The target is an ATP-cone domain-containing protein from the Microgenomates group: MYKVQKKDGTQEDFDPNKILSGVKKAGGSEEDAQKVLSEIQAWLPTAAQNNVVKALDIRTKGLEVLEQVSPEVFTKFKSYEKPPTS

The starting design is a 92-residue minibinder: SIAGMEEIVRRIRNPRFKRALRRILRIAREAHENGSEEKAEEAVDAYYRFAEENADEIANLPEEEAEDAELLEQFKSMVIGLFLALFFPGNQ

Predicted starting complex, target first:
């Protein structure tokens, strides 16, 4: 239903299974992955314009949710040292 | 950071671990330079395979290689961190 608009202008379908598999690949439990997905899906209607959501917005929301749901996995993101964006 | 992963590889004492991490680092560096989630996922998959294939040896390291276990955990955290930085849709 929702489309994701990537930085290069292409669109793809929002894939719940990609979210689940990615969180688990990062070391999250199945339960944590489901919580992250649920929070993102609940947020999608507020972020979408004509059922299209920017990939960057999903990234920002996903990291925000991950910090709340699975702080241990989120800490691995922090340990990598953020690229300079600010 | 890539530089941090490079430092870990330099400090690894076991030559097989060093060679394996060097191969994983090459994938991770490509992922970082190109902003490629797919390459970052490949690097994470490669690390998990390495860790699984070598689990017994890592658990029973000789004293002169004892530091390798901690270094491997640090490398793992950095590779997963790289993946997370690129995984959520859209690269910076």
């Amino acid at each position: 239903m929702y489309k994701v608009q990537k930085k290069d202008g292409t669109q793809e379908d929002f894939d719940p299974n990609k979210i689940l598999s990615g969180v688990k690949k990062a070391g999250g439990s199945e339960e944590d992955a489901q919580k992250v997905l649920s929070e993102i899906q609940a947020w999608l209607p507020t972020a979408a314009q004509n059922n299209v959501v920017k990939a960057l917005d999903i990234r920002t929301k996903g990291l925000e949710v991950l910090e709340q749901v699975s702080p241990e996995v989120f800490t691995k993101f922090k340990s990598y040292e953020k690229p300079p964006t600010s | 950071s890539i530089a941090g992963m490079e430092e870990i590889v330099r400090r690894i004492r076991n030559p097989r671990f060093k060679r394996a991490l060097r191969r994983i680092l090459r994938i991770a560096r490509e992922a970082h330079e190109n902003g490629s989630e797919e390459k970052a996922e490949e690097a994470v998959d490669a690390y998990y395979r390495f860790a699984e294939e070598n689990a017994d040896e890592i658990a029973n390291l000789p004293e002169e290689e004892a530091e390798d276990a901690e270094l491997l955990e640090q490398f793992k955290s950095m590779v997963i961190g790289l993946f997370l930085a690129l995984f959520f849709p859209g690269n910076q």

The site is mostly helical, with a nonpolar patch including Ala26, Leu63, Leu66 and Phe77 and, nearby, the basic residues Lys18, Lys25, Arg59 and Lys76. The binder lays its fourth helix across the patch, while acidic residues of its third helix pair with target Lys18 and Lys25. Every structure and effect reported here is computed rather than measured.

The first step changes binder Gly81 to Met in the fourth helix, where the glycine grazes target Lys76, Phe77 and Tyr80. The variant is predicted to bind the target worse. No reliable pose emerges, so a lack of room for methionine is only an inference.

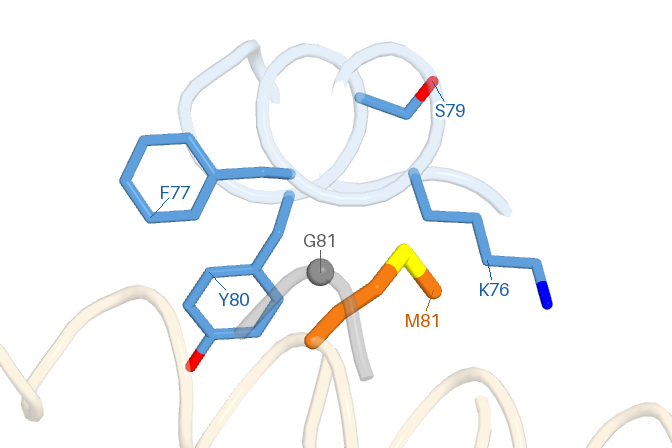
Binder Gly81 to Met, with the old residue gray, the new one orange, and target Lys76, Phe77, Ser79 and Tyr80 blue. The close-ups each come from a single predicted structure, whose polar contacts are dashed; a bond that most other predictions lack is treated as absent in the text.

Binder Ile80 to Asp replaces a side chain resting against target Ala26 and Lys76. Following this substitution, the complex shows impaired binding in the prediction, and the binder cannot be placed with confidence. Aspartate could in principle pair with the lysine, but burying a charge beside the alanine may cost more.

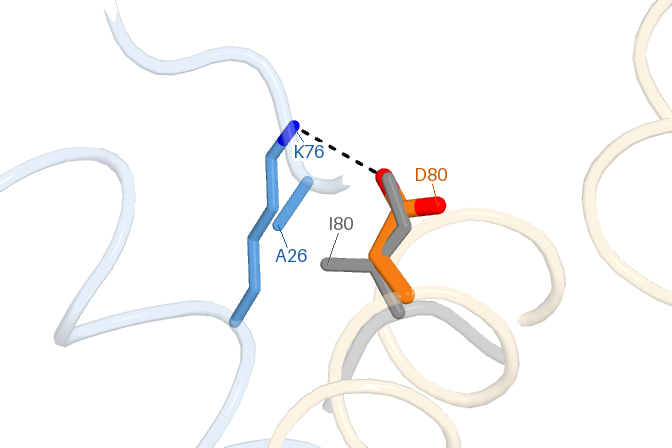
Binder Ile80 to Asp, beside target Ala26 and Lys76.

In the second helix, binder His32 to Val removes a hydrogen bond to target Tyr80. Carrying valine, the binder is probably no different in predicted affinity from the running best, which remains the starting design. Valine only brushes the tyrosine, suggesting that the bond contributes little.

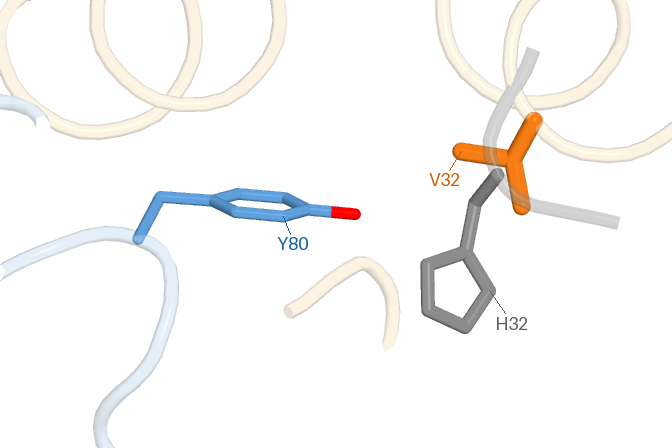
Binder His32 to Val, beside target Tyr80.

Binder Gly81 to Glu puts a charge where the glycine skims target Lys76, Phe77 and Tyr80. Against the running best, this variant loses on predicted affinity, and its pose is uncertain. Since neutral methionine also fares worse, size seems a likelier cause than charge.

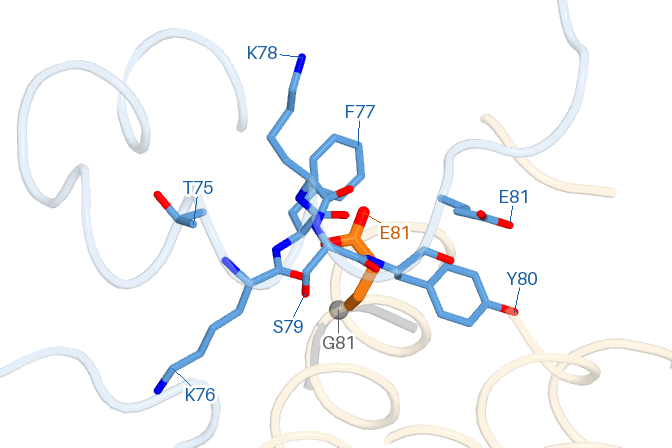
Binder Gly81 to Glu, laid onto the earlier pose, with target Thr75 through Glu81.

Binder Ile80 to Tyr brings an aromatic ring to the position that contacts target Ala26 and Lys76. With it, the binder is predicted to bind far less tightly, and the starting design stands. The ring may be too bulky, though there is no trustworthy pose to show this.

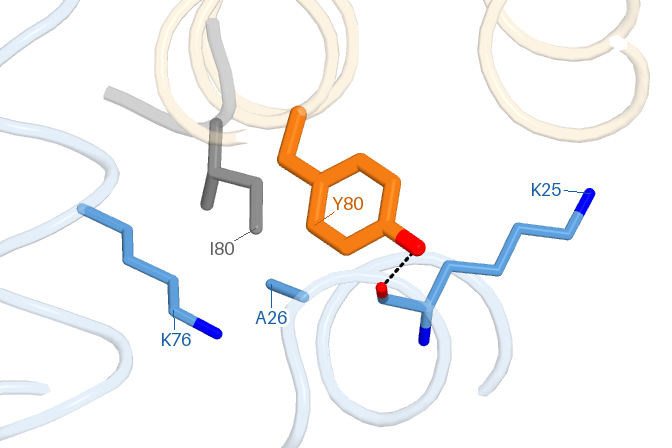
Binder Ile80 to Tyr, near target Lys25, Ala26 and Lys76.

Binder Asn91 to Tyr alters the loop after the fourth helix, where asparagine makes no lasting target contact. The variant is predicted to bind better and becomes the running best. Tyrosine lies against target Val4, Glu12, Phe14, Lys18, Ala55 and Ile58 and hydrogen-bonds to the backbone of Asp15, probably anchoring a loose tail. Elsewhere, binder Glu37 moves its salt bridge from target Lys18 to Lys7.

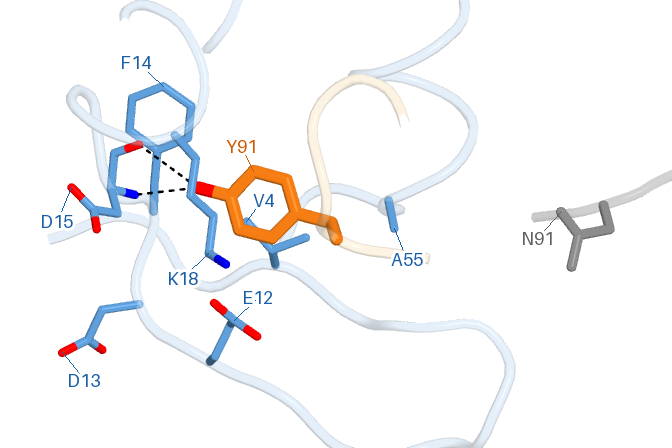
Binder Asn91 to Tyr, with the old binder laid onto the new pose, near target Val4, Glu12, Phe14, Asp15, Lys18 and Ala55.

Binder Gly90 to Ala adds a methyl group at the end of the fourth helix, where the glycine backbone hydrogen-bonds to target Lys18. The modelled complex shows impaired binding, so glycine stays. Alanine makes only glancing contact with target Lys6 and Lys18. Loss of the hydrogen bond, and of the salt bridge from binder Glu37 to target Lys7, may outweigh the packing gained elsewhere.

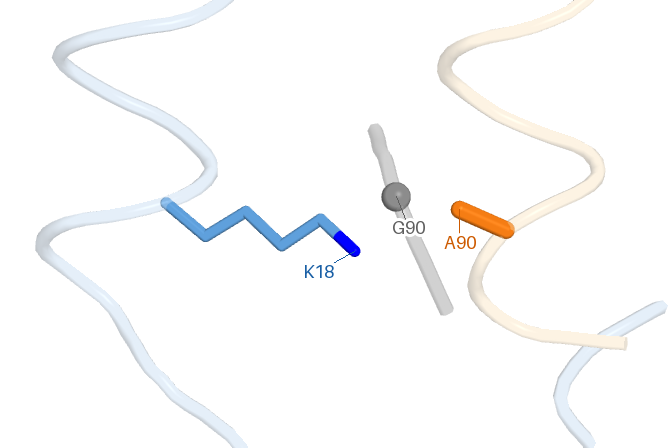
Binder Gly90 to Ala, beside target Lys18.

The next step combines binder Ala85 to Asn with Pro89 to Gly. The alanine touches target Phe77 and Tyr80 and bonds through its backbone to Arg59, while the proline sits against target Ile19 and Arg59. Carrying both substitutions, the design is expected to be a stronger binder than the running best, and replaces it. Asparagine keeps the aromatic contacts and hydrogen-bonds to the backbone of target Phe77, whereas glycine scarcely reaches Arg59. Either the new bond or a more flexible helix end could be responsible.

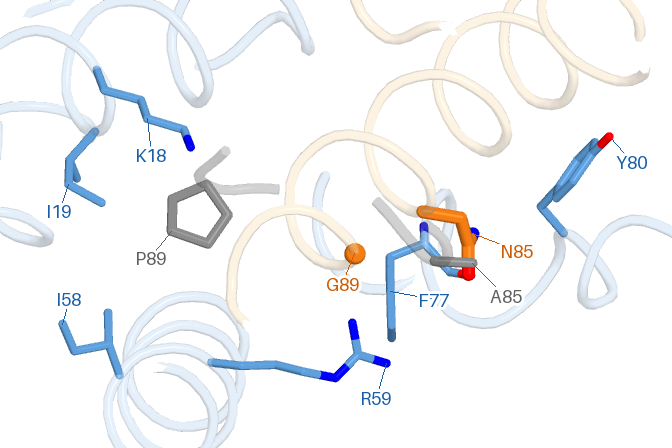
Binder Ala85 to Asn and Pro89 to Gly, with target Lys18, Ile19, Ile58, Arg59, Phe77 and Tyr80.

Binder Ile80 to Gln again replaces the side chain lying against target Ala26 and Lys76. This variant wins on computed affinity and is carried forward. Glutamine retains both contacts and adds hydrogen bonds to target Lys76 and the backbone of Lys25. Neutral, longer than aspartate and slimmer than tyrosine, it seems able to reach polar partners without disturbing the packing.

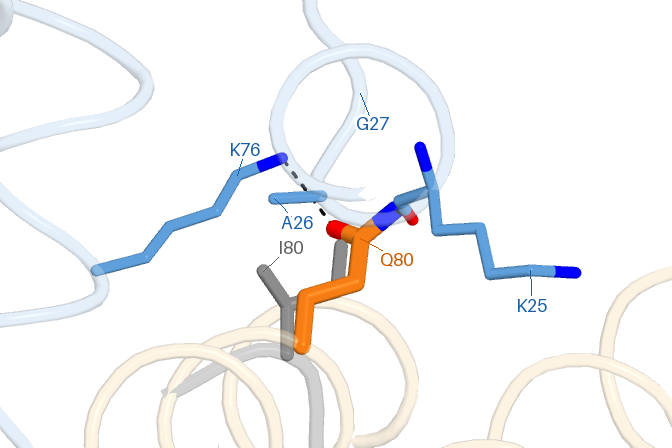
Binder Ile80 to Gln, with target Lys25, Ala26, Gly27 and Lys76.

Binder Gly90 to Ala is now tried in this newer design, where the glycine only grazes target Lys6. With alanine, the modelled binder appears to bind more tightly, and the substitution is kept. Alanine itself hardly meets target Lys6 and Lys18, but the backbones of binder Gly89 and Tyr91 gain hydrogen bonds to target Arg59. There is no longer a bond to target Lys18 to lose, and alanine may steady a turn loosened by the neighboring glycine.

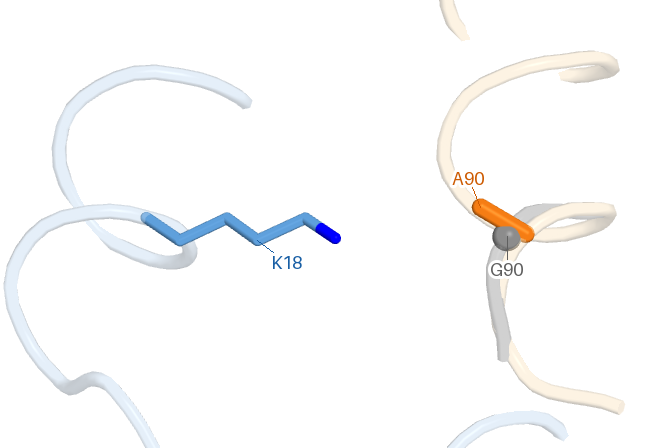
Binder Gly90 to Ala, shown with target Lys18.

Binder Gly81 to Ile places a branched side chain where glycine lightly meets target Lys76, Phe77 and Tyr80. The variant is predicted to bind far worse. Isoleucine does settle against target Lys76 and Tyr80, but binder Ser77 and Gln80 lose their packing against that lysine, and binder Asn85 loses its bond to target Phe77. The added bulk probably wedges the surfaces apart.

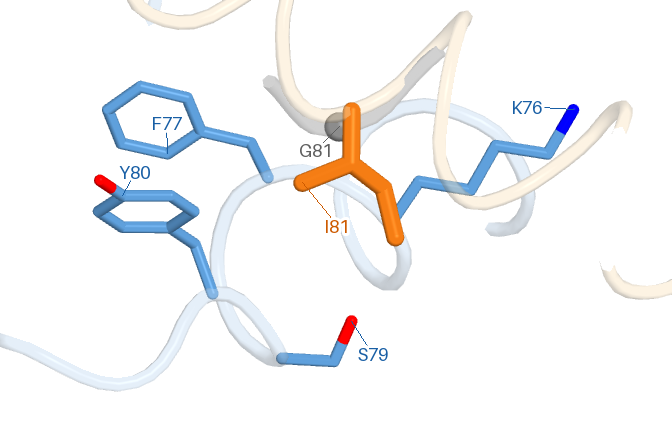
Binder Gly81 to Ile, with target Lys76, Phe77, Ser79 and Tyr80.

Binder His32 to Arg and Gln92 to His are made together. His32 hydrogen-bonds to target Tyr80, and the terminal Gln92 pairs backbone to backbone with target Lys7. Following these substitutions, predicted binding is greatly impaired. Arginine only skims the tyrosine, while the new histidine keeps the backbone pairing. Binder Gly89 loses its bond to target Arg59, which may contribute, but neither substitution can be singled out.

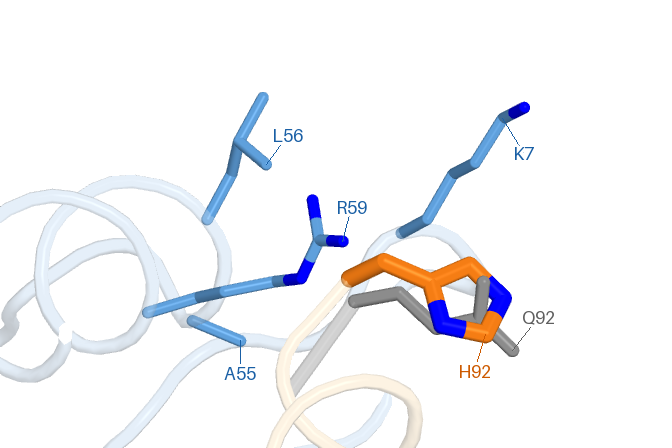
Binder Gln92 to His, with target Lys7, Ala55, Leu56 and Arg59.

Binder Gln92 to Tyr changes only the residue paired with the backbone of target Lys7. Carrying it, the design is expected to be a much weaker binder than the running best. The ring rests against target Lys7 and Leu56, but the pairing disappears, as do the bonds from binder Gly89 and Tyr91 to target Arg59. Accommodating the ring apparently pulls the tail out of position.

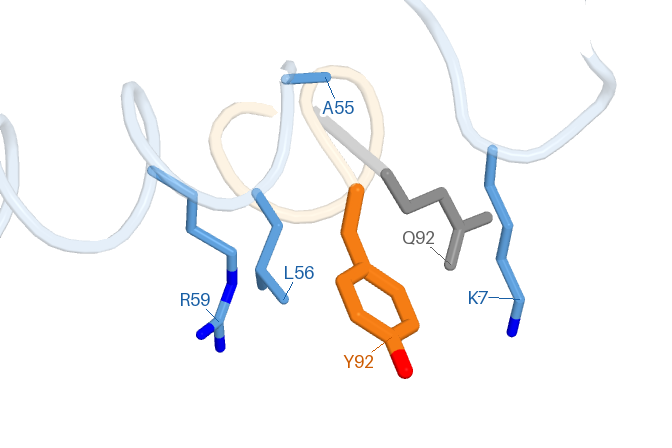
Binder Gln92 to Tyr, with target Lys7, Ala55, Leu56 and Arg59.

Binder Ser77 to Asp puts an acid at a fourth-helix position touching target Lys76. Against the running best, the variant ties on predicted affinity and is not adopted. A salt bridge to the lysine forms, but its benefit may be offset by the cost of drawing both charges away from water.

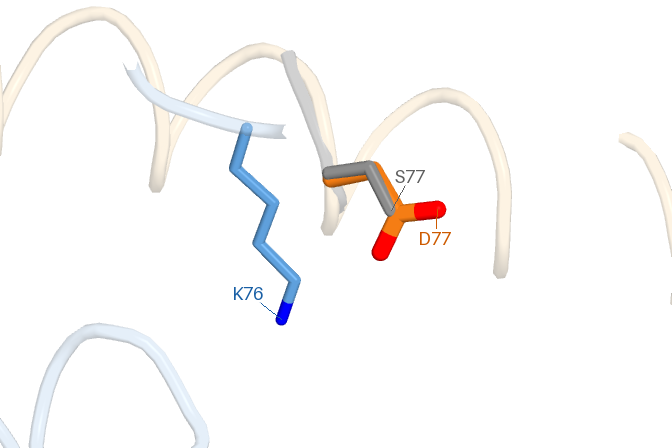
Binder Ser77 to Asp, beside target Lys76.

Binder Asn85 to Ala and Tyr91 to Asn together restore two starting residues. Asn85 bonds to the backbone of target Phe77 and touches Phe77, Tyr80 and Glu81, while Tyr91 now lies against target Lys18, Ala55, Ile58 and Arg59. With both reverted, the binder is predicted to bind far less tightly. Alanine keeps the aromatic contacts without the hydrogen bond, residue 91 disengages, and binder Gln92 loses its pairing with target Lys7. This fits an anchoring role for the tyrosine, although the two effects are not separated.

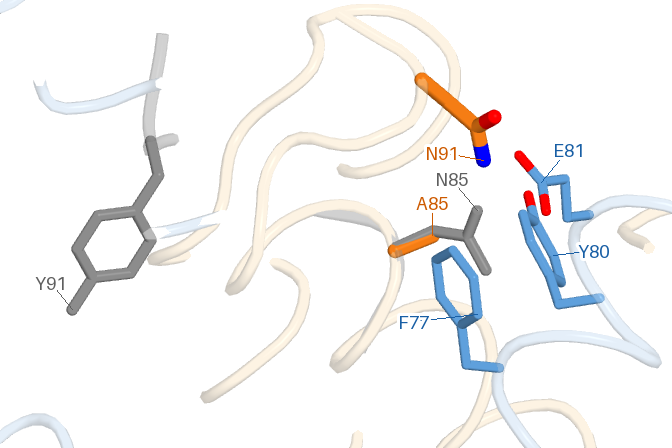
Binder Asn85 to Ala and Tyr91 to Asn, with the old binder laid onto the new pose, and target Phe77, Tyr80 and Glu81.

Binder Phe88 to Gln replaces a fourth-helix ring seated among target Arg59, Gly62, Leu63, Leu66 and Phe77. The variant is computed to bind far worse. Glutamine contacts only target Leu63, and binder Asn85 and Gly89 lose their hydrogen bonds to the target. A polar amide probably fills this largely nonpolar pocket poorly, unsettling its neighbors.

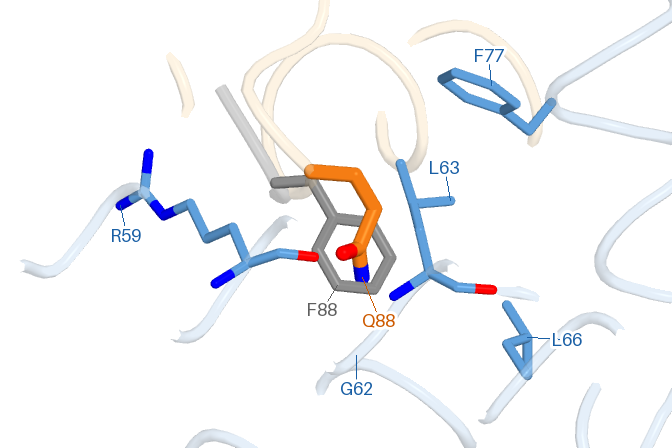
Binder Phe88 to Gln, with target Arg59, Gly62, Leu63, Leu66 and Phe77.

Binder Gly4 to Ala alters a first-helix residue with no persistent target contact. Following the substitution, the modelled complex shows essentially unchanged binding, and glycine is retained. Alanine also stays clear of the target, so any help it gives the helix seems not to reach the interface.

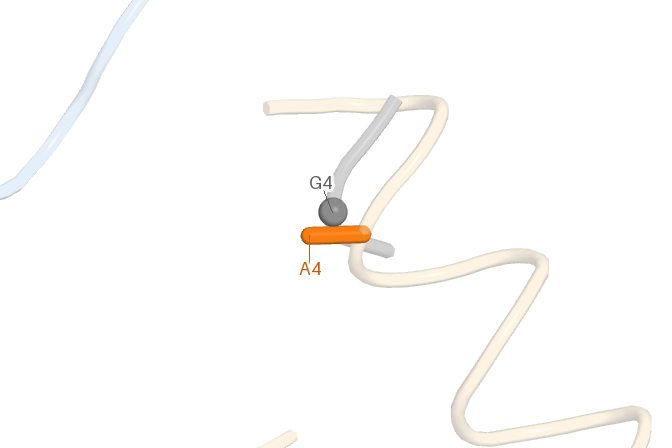
Binder Gly4 to Ala, with no target residue near enough to draw.

The best design overall carries Ile80 to Gln, Ala85 to Asn, Pro89 to Gly, Gly90 to Ala and Asn91 to Tyr. It is predicted to bind far better than the start, with a confidently modelled interface, and its sequence is: SIAGMEEIVRRIRNPRFKRALRRILRIAREAHENGSEEKAEEAVDAYYRFAEENADEIANLPEEEAEDAELLEQFKSMVQGLFLNLFFGAYQ

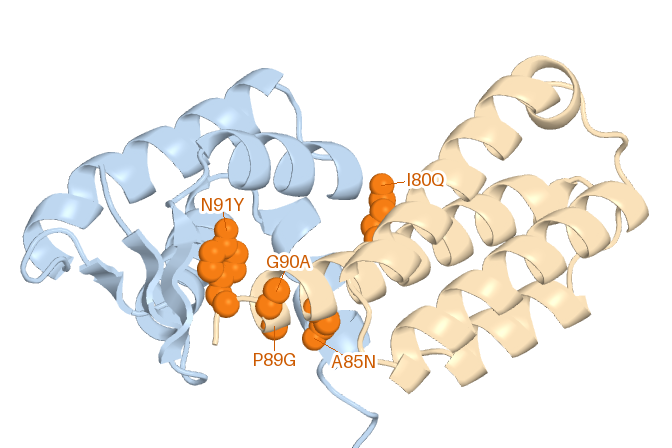
The final complex, with the target pale blue, the binder pale orange and the substituted side chains as orange spheres.

The predictions favor a binder whose fourth helix and tail carry the interface. Binder Phe88 supplies a large nonpolar ring for the pocket by target Leu63 and Phe77, and Tyr91 anchors the tail near target Ala55 and Ile58. Binder Phe83, Leu84 and Phe87 extend the packing, and Glu37, Glu41 and Asp45 pair with target lysines, though none of these is varied. Around this core, neutral amides that reach the target's backbone are favored: glutamine at binder position 80 and, less certainly because it never changes alone, asparagine at 85.

Small residues suit the close approaches, with glycine preferred at binder position 81, and alanine at 90 favored only in the design already holding Gln80, Asn85 and Gly89. The predictions disfavor bulk at 81, aspartate or tyrosine at 80, a polar amide at 88 and tyrosine at 92. More broadly, they argue against gaining a side-chain contact at the expense of the tail's backbone hydrogen bonds to target Arg59 and Lys7.